Side-chain swaps in a minibinder designed against transaldolase B

The target was transaldolase B from Gammaproteobacteria.

Target sequence: MLFSFAQARACAEAGVYLISPFVGRILDWYKANGDKKEFAPHEDPGVVSVSEIYQYYKQHGYETVVMGASFRNVGEIIELAGCDRLTIAPALLKELAESEGALERKLSLYRAK

Starting binder, 63 residues: MSPRRRRRLRLLLKAVKIALKVSEETGLDVTLTLENKDGDLIVNLQDEDGKERVIVLPADDDD

The predicted pose of the binder on its target:
Amino acid sequence: MLFSFAQARACAEAGVYLISPFVGRILDWYKANGDKKEFAPHEDPGVVSVSEIYQYYKQHGYETVVMGASFRNVGEIIELAGCDRLTIAPALLKELAESEGALERKLSLYRAK
Amino acid sequence: MSPRRRRRLRLLLKAVKIALKVSEETGLDVTLTLENKDGDLIVNLQDEDGKERVIVLPADDDD
């Protein structure tokens, strides 16, 4: 079952303490059931879904914690670094550390402007 | 990218390096859970044996 916006709204209205959307499982569903097979991190449907939920909660003053979990790639983690909580599996820790150079170059480009 | 997002990404990478160091020293895989609280990053490291370590990376006034 996919985690939907309607479910997120219902949880927030019910006063649930925490929700944990499985970011990578949303991506898996879209790859399996849609026409598009590759997504840039900002296009990732799991990232978009969780980002929209988080923004909705902030806009409406809900205190429910949004935890990004079940990531498929480091791009998802980087895009969702601003969430209330993140859970990152061991395998992705190594990959994230290995991508440090690329990330530092991206941060430097923004700094130069 | 905002200065706040840049700082969060920098702290994220610091937490990842700490987790990998703990994993290397113990020989166990470590799951990293991060919580953003008032600018601080609360880092929870849970190893395969279920042992937890909690570290606070404080908001950096120098950033």
């Amino acid at each position: 079952m996919l985690f939907s916006f309607a479910q997120a709204r219902a949880c927030a209205e019910a006063g649930v303490y925490l929700i944990s959307p499985f970011v990578g499982r949303i991506l898996d569903w879209y790859k399996a059931n849609g026409d598009k097979k590759e997504f840039a991190p900002h296009e990732d449907p799991g990232v978009v879904s969780v980002s929209e939920i988080y923004q909705y909660y902030k806009q409406h003053g809900y205190e429910t914690v949004v935890m990004g979990a079940s990531f498929r790639n480091v791009g998802e983690i980087i895009e969702l670094a601003g969430c209330d909580r993140l859970t990152i599996a061991p395998a992705l820790l190594k990959e994230l550390a290995e991508s440090e150079g690329a990330l530092e170059r991206k941060l430097s480009l923004y700094r130069a402007k | 990218m905002s200065p706040r997002r840049r700082r969060r990404l920098r702290l994220l990478l610091k937490a990842v390096k700490i987790a990998l160091k703990v994993s290397e020293e113990t020989g166990l895989d470590v799951t990293l859970t991060l919580e953003n609280k008032d600018g601080d990053l609360i880092v929870n490291l849970q190893d395969e044996d279920g042992k937890e370590r909690v570290i606070v990376l404080p908001a950096d006034d120098d950033d």

All structures and effects on binding described here were computed, and none has been tested by experiment.

The first variant combined M1L, L20I and L32A and ranked level with the starting design, which remained the template. In the binder's helix, I20 still lay against target L93 and K94. In its strand, A32 gave up side-chain contact with target I88 but kept the backbone hydrogen bond, suggesting that this pairing did not need a large side chain.

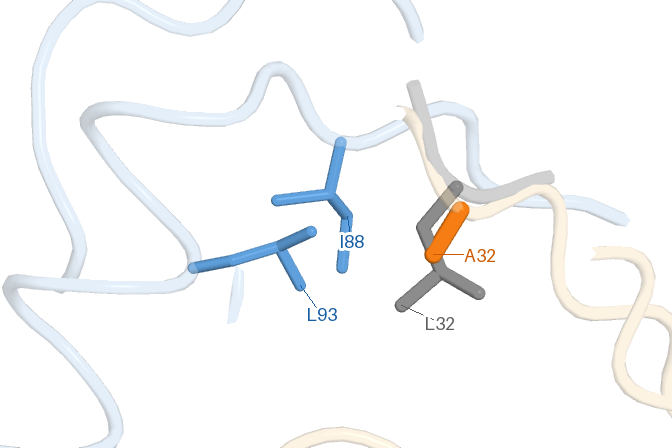
Binder swap L32A beside target I88 and L93, with the old side chain in gray, the new one in orange and target residues in blue. Dashes in these pictures mark polar contacts in a single prediction; the text goes by what most predictions agree on, which may be fewer bonds.

L13V, L32R and L34A together scored far below the template. No reliable pose emerged, so the new contacts were unknown. The swaps shortened leucines that had met target E100, L103 and L86 and introduced a charge where nonpolar target I88 and L93 had been covered, any of which could have contributed.

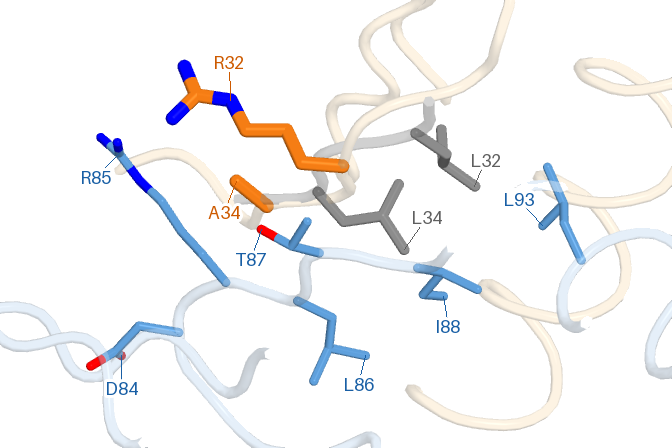
Binder swaps L32R and L34A with target D84 to I88 and L93.

A variant with R8H, L9I, K17R and L32A ranked higher and became the template. H8 traded a hydrogen bond to the backbone of target G82 for contact with both A81 and G82. I9 reached target L107 as well as I78, and R17 formed salt bridges with target E100 and E104, where lysine had engaged only E100. Since L32A had also appeared in a neutral variant, the broader helix contacts were a plausible source of the gain.

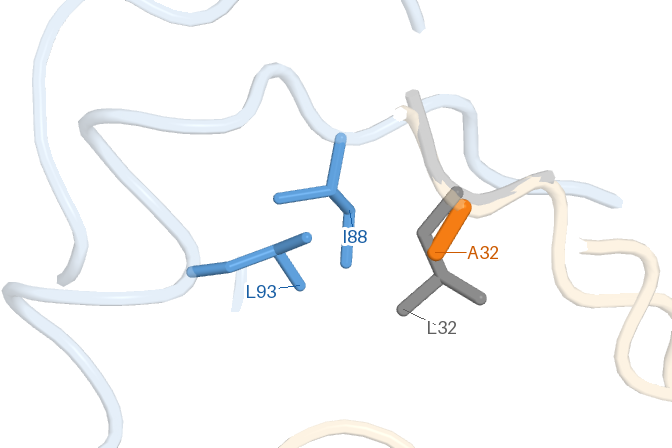
Binder swap L32A next to target I88 and L93.

The set V16A, L20M, V30P and P58R was predicted to be advantageous, and all four were carried forward. In the helix, A16 stayed against target L96 and A97 but left L93, which M20 continued to cover along with K94. Binder L13 gained contact with target L96, perhaps because its smaller neighbor let the helix settle differently. The two loop swaps made little or no contact with the target.

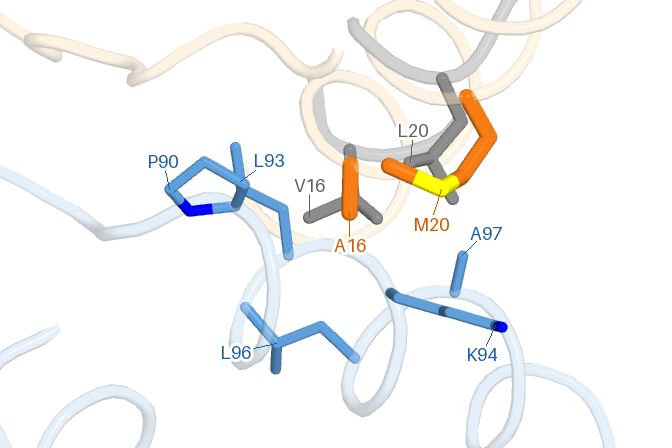
Binder swaps V16A and L20M near target P90, L93, K94, L96 and A97.

I9V, A16W, T31I and L34M were computed to be strongly unfavorable, and the complex could not be modeled with confidence. Tryptophan may have been too large for the space alanine had occupied against target L96 and A97, although the swaps at 9 and 34 also altered established nonpolar contacts.

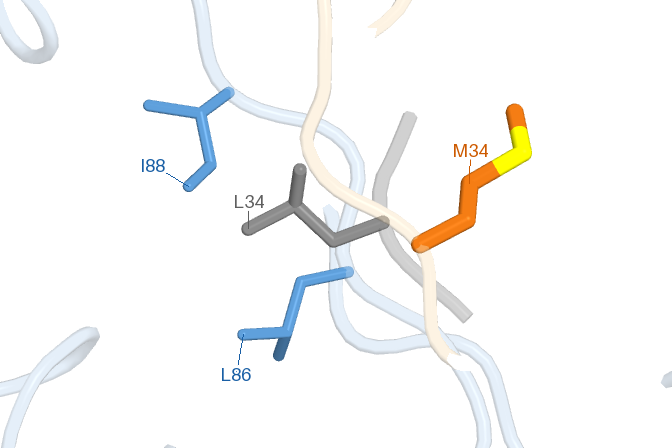
Binder swap L34M, overlaid on the template's pose, with target L86 and I88.

With R6Q, A19V, D29L and A32M, the binder ranked much lower. Q6 removed a like-charge pairing with target R111, and V19 and M32 both rested on target L93. Binder L12 and L34 lost contact with target I78 and I88, respectively, which could reflect crowding, but the contacts did not fully explain so large a drop.

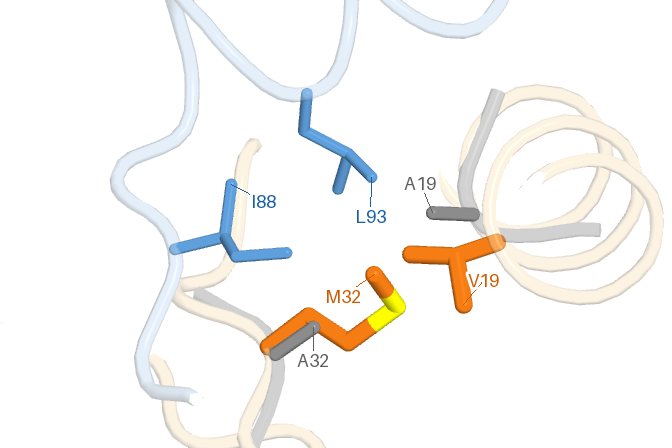
Binder swaps A32M and A19V beside target I88 and L93.

The variant carrying R10K, A16Q and A32R scored well below the template and had no dependable pose. Two alanines that had faced nonpolar target residues, L96 and A97 for position 16 and L93 for position 32, became long and polar. Burying such groups without hydrogen-bond partners is generally costly.

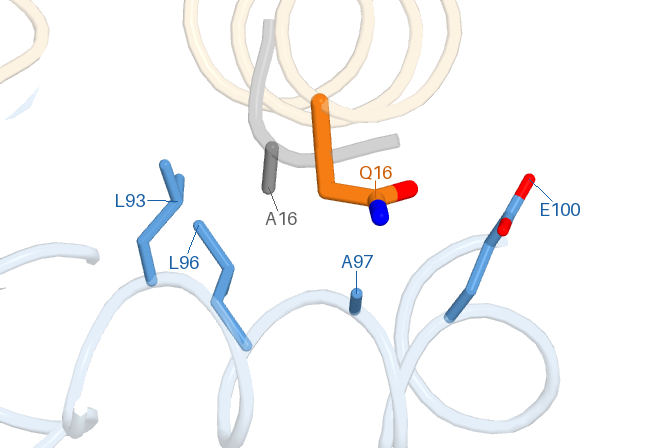
Binder swap A16Q among target L93, L96, A97 and E100.

A16G, R17M, A19P and A32F were predicted to be severely damaging. G16 only grazed the target, and M17 lost the salt bridge to target E100. P19 and F32 both reached target P90 and L93, but glycine and proline tend to destabilize a helix, which may have outweighed those contacts.

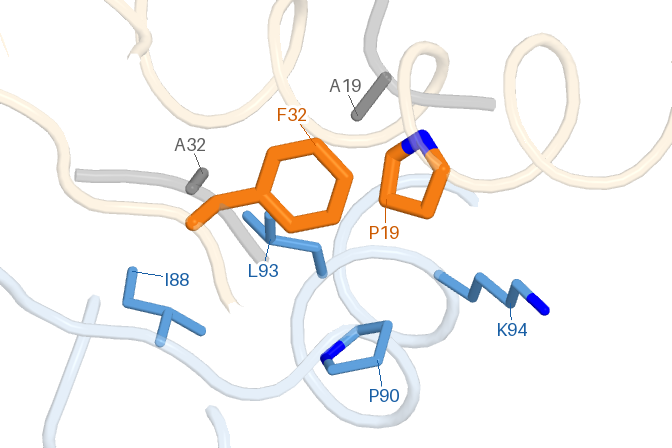
Binder swaps A32F and A19P with target I88, P90, L93 and K94.

Combining R17E, P30L, A32S and N36Q gave a design that ranked lower than the template. E17 placed a negative charge near target E100, probably turning an attraction into a repulsion. At the end of the binder's strand, Q36 kept hydrogen bonds to the backbone of target A81 and D84 but lost the one to C83. S32 preserved the strand pairing.

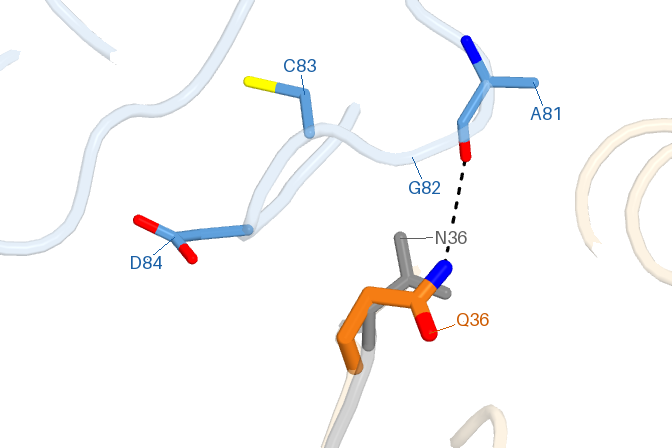
Binder swap N36Q at the target loop of A81, G82, C83 and D84.

R6I, L12V and D62V scored above the template and were adopted. I6 lay against target L107, Y110 and R111, supplying nonpolar surface where arginine had brought two positive charges together. V12 exchanged contacts with target I77, I78 and L96 for one with A81, while binder A16 gained target L93 and binder R10 gained target E104. V62 had no lasting contact. Charge relief and a better-seated helix were both possible explanations.

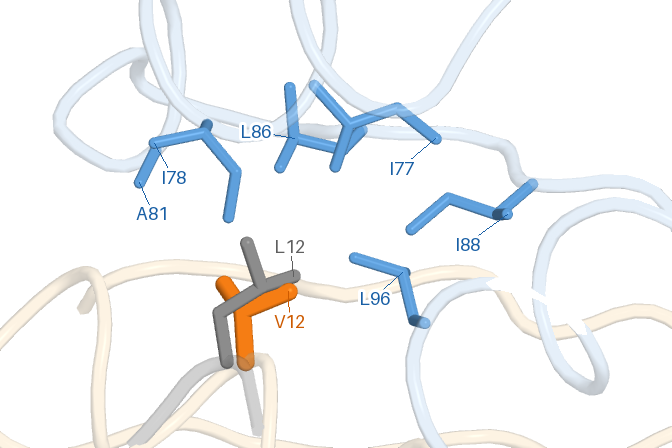
Binder swap L12V with target I77, I78, A81, L86, I88 and L96.

The swaps I6R, H8R, V12L and M20K were computed to be unfavorable. The first three restored starting residues: R6 lost target Y110, R8 regained its hydrogen bond to target G82, and L12 returned to target I77 and L96. K20 moved from target L93 and K94 to A97, and binder A16 also lost L93. Poorer coverage of that leucine may have mattered.

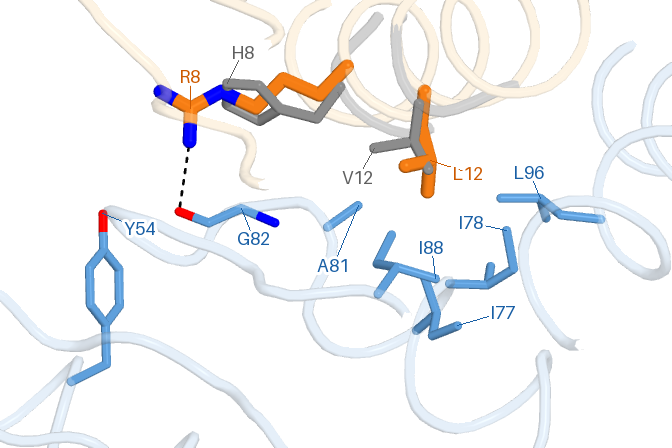
Binder swaps V12L and H8R with target Y54, I77, I78, A81, G82, I88 and L96.

A variant bearing M1I, A16D and E35V ranked far lower, and its placement on the target was uncertain. Aspartate put a charge at a position that had faced target L93, L96 and A97, while valine could not replace the salt bridge from binder E35 to target R85. Either could have been costly.

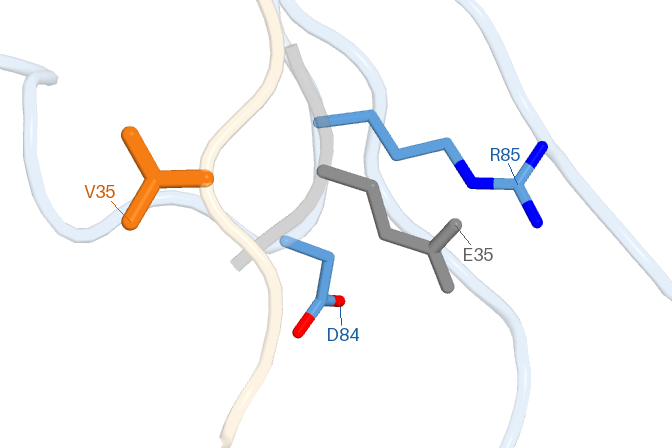
Binder swap E35V, overlaid on the template's pose, with target D84 and R85.

R5G, R10N, L13I and N36Q together were predicted to be highly damaging. Binder R5 had formed a salt bridge with target E79 and hydrogen bonds to the backbone of I78 and E79, and binder R10 had paired with target E104. Neither replacement held a stable contact. I13 merely brushed target L96, and Q36 again missed target C83, so the losses spanned both helix and strand.

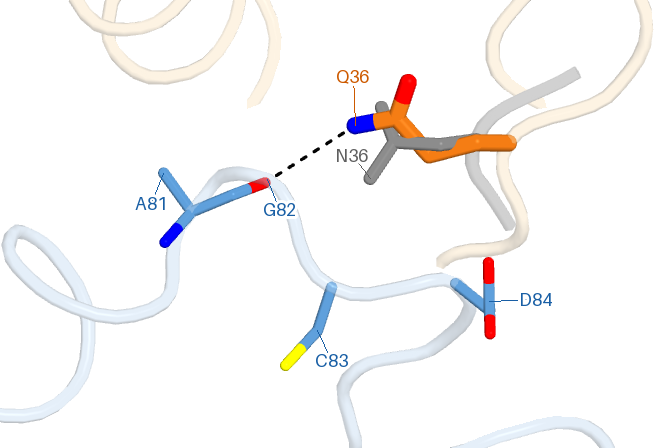
Binder swap N36Q beside target A81, G82, C83 and D84.

The combination of I6H, A16K, A32I and N36R scored far below the template. K16 gained a salt bridge to target E100 and I32 added contact with target I88. However, R36 lost the backbone pairing with target D84, H6 left target R111, and binder M20 and L34 lost target K94 and I88, respectively. The larger side chains may have displaced their neighbors.

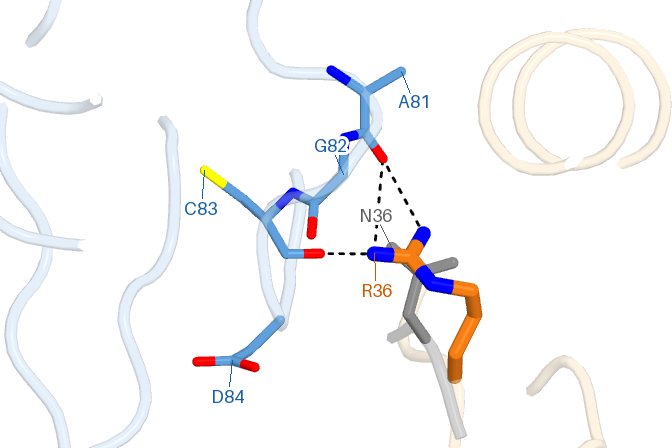
Binder swap N36R with target A81, G82, C83 and D84.

For I6F, A16V, D29G and T33Y, the computed effect was markedly unfavorable. F6 lost target Y110 and G29 lost target P90, although Y33 reached target R85. V16 touched the same target residues as alanine, but binder L13 no longer met target L96. This reversed the gain seen alongside V16A, suggesting that even valine might crowd this part of the helix.

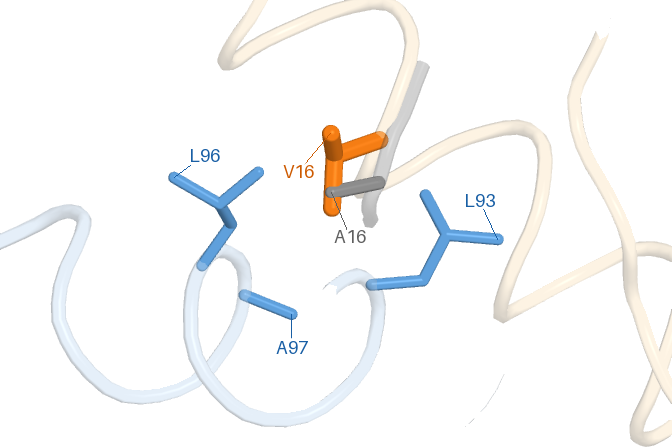
Binder swap A16V against target L93, L96 and A97.

I6M, R17H, A32R and D63N ranked much lower than the template. M6 retained only target L107, and H17 gave up the salt bridge to target E100. R32 lost both the backbone hydrogen bond to target I88 and the contact with L93, consistent with a long, charged residue disturbing the strand pairing.

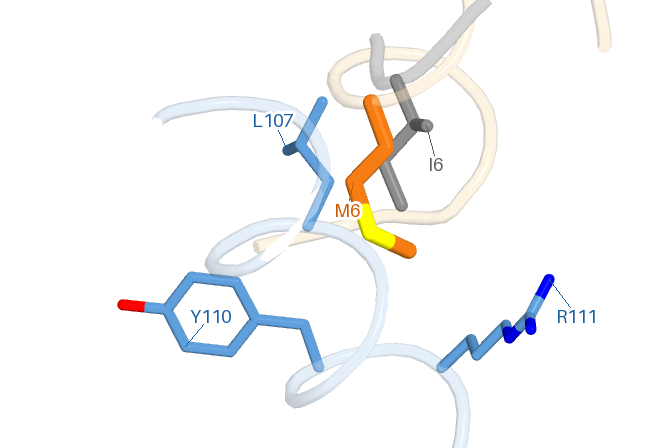
Binder swap I6M near target L107, Y110 and R111.

The variant with I6V, R10E, T31I and E35D was predicted to be very damaging. E10 formed a salt bridge with target R111 but lost target E104 and L107, and the shorter V6 reached only L107. D35 still paired with target R85, yet binder L34 lost its side-chain contacts with target L86 and I88. The new charge pair apparently did not offset the reduced packing.

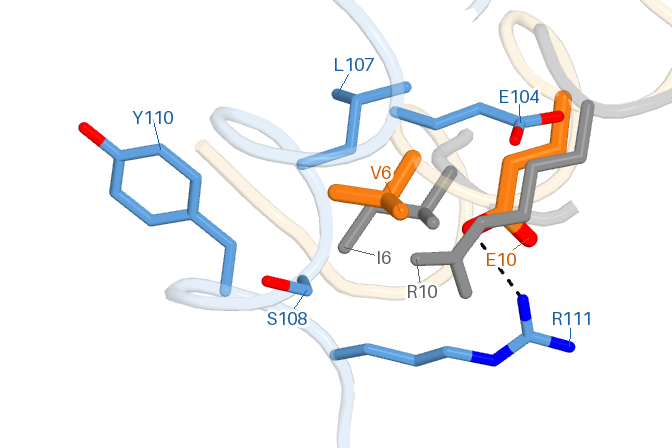
Binder swaps R10E and I6V with target E104, L107, S108, Y110 and R111.

R5S, L13I and A19L scored well below the template. S5 lost arginine's interactions with target I78 and E79, I13 kept only target L103, and binder R10 lost its salt bridge to target E104. L19 remained on target L93. New contacts from binder P3 to target S51, Y54 and L80 suggested that the N-terminus had shifted without the R5 anchor.

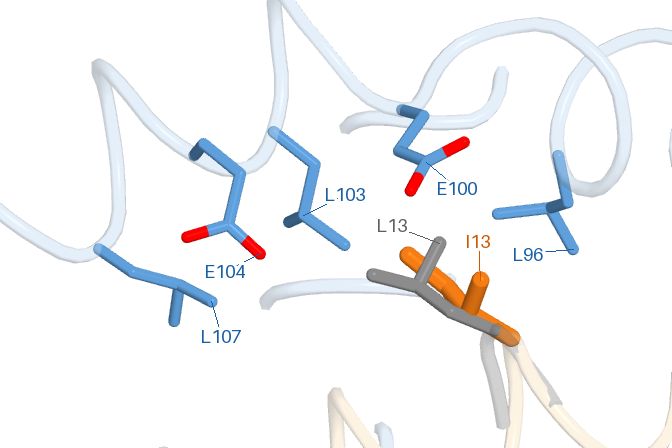
Binder swap L13I with target L96, E100, L103, E104 and L107.

The best design was the template established by R6I, L12V and D62V, which also carried R8H, L9I, V16A, K17R, L20M, V30P, L32A and P58R. It ranked far above the starting design, and its interface was predicted with confidence.

Final binder: MSPRRIRHIRLVLKAARIAMKVSEETGLDPTATLENKDGDLIVNLQDEDGKERVIVLRADDVD

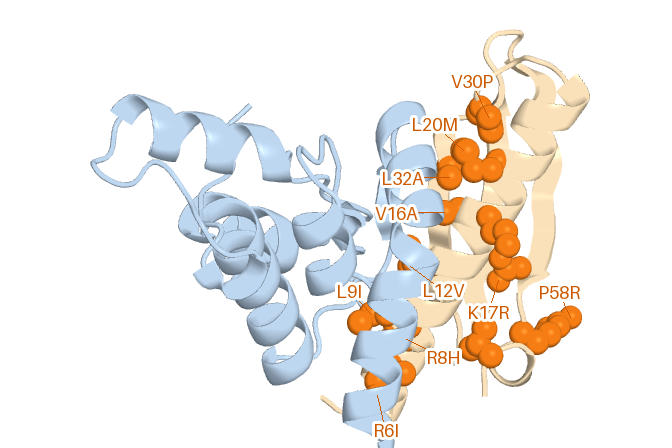
The final complex, with the target in pale blue, the binder in pale orange and side chains that differ from the start as orange spheres.

Because swaps were always made in groups, single-position preferences were inferred. The predictions favored a binder helix with nonpolar side chains of well-matched size: I6 against target L107 and Y110, I9 against I78 and L107, V12 against A81, L13 against L96 and L103, A16 against L93, L96 and A97, and M20 against L93 and K94. Around these, they favored binder H8 at target A81 and G82, and arginines at binder positions 5, 10 and 17 facing target E79, E104 and E100.

In the strand, the favored design paired the backbones of binder A32, L34 and N36 with target I88, L86 and D84. Binder E35 met target R85, and the N36 side chain hydrogen-bonded to the backbone of target A81 and C83. The predictions argued against variants that replaced A16, put arginine at 32, removed the helix salt bridges or lengthened N36. Added contacts did not appear to help when the helix packing or strand pairing suffered.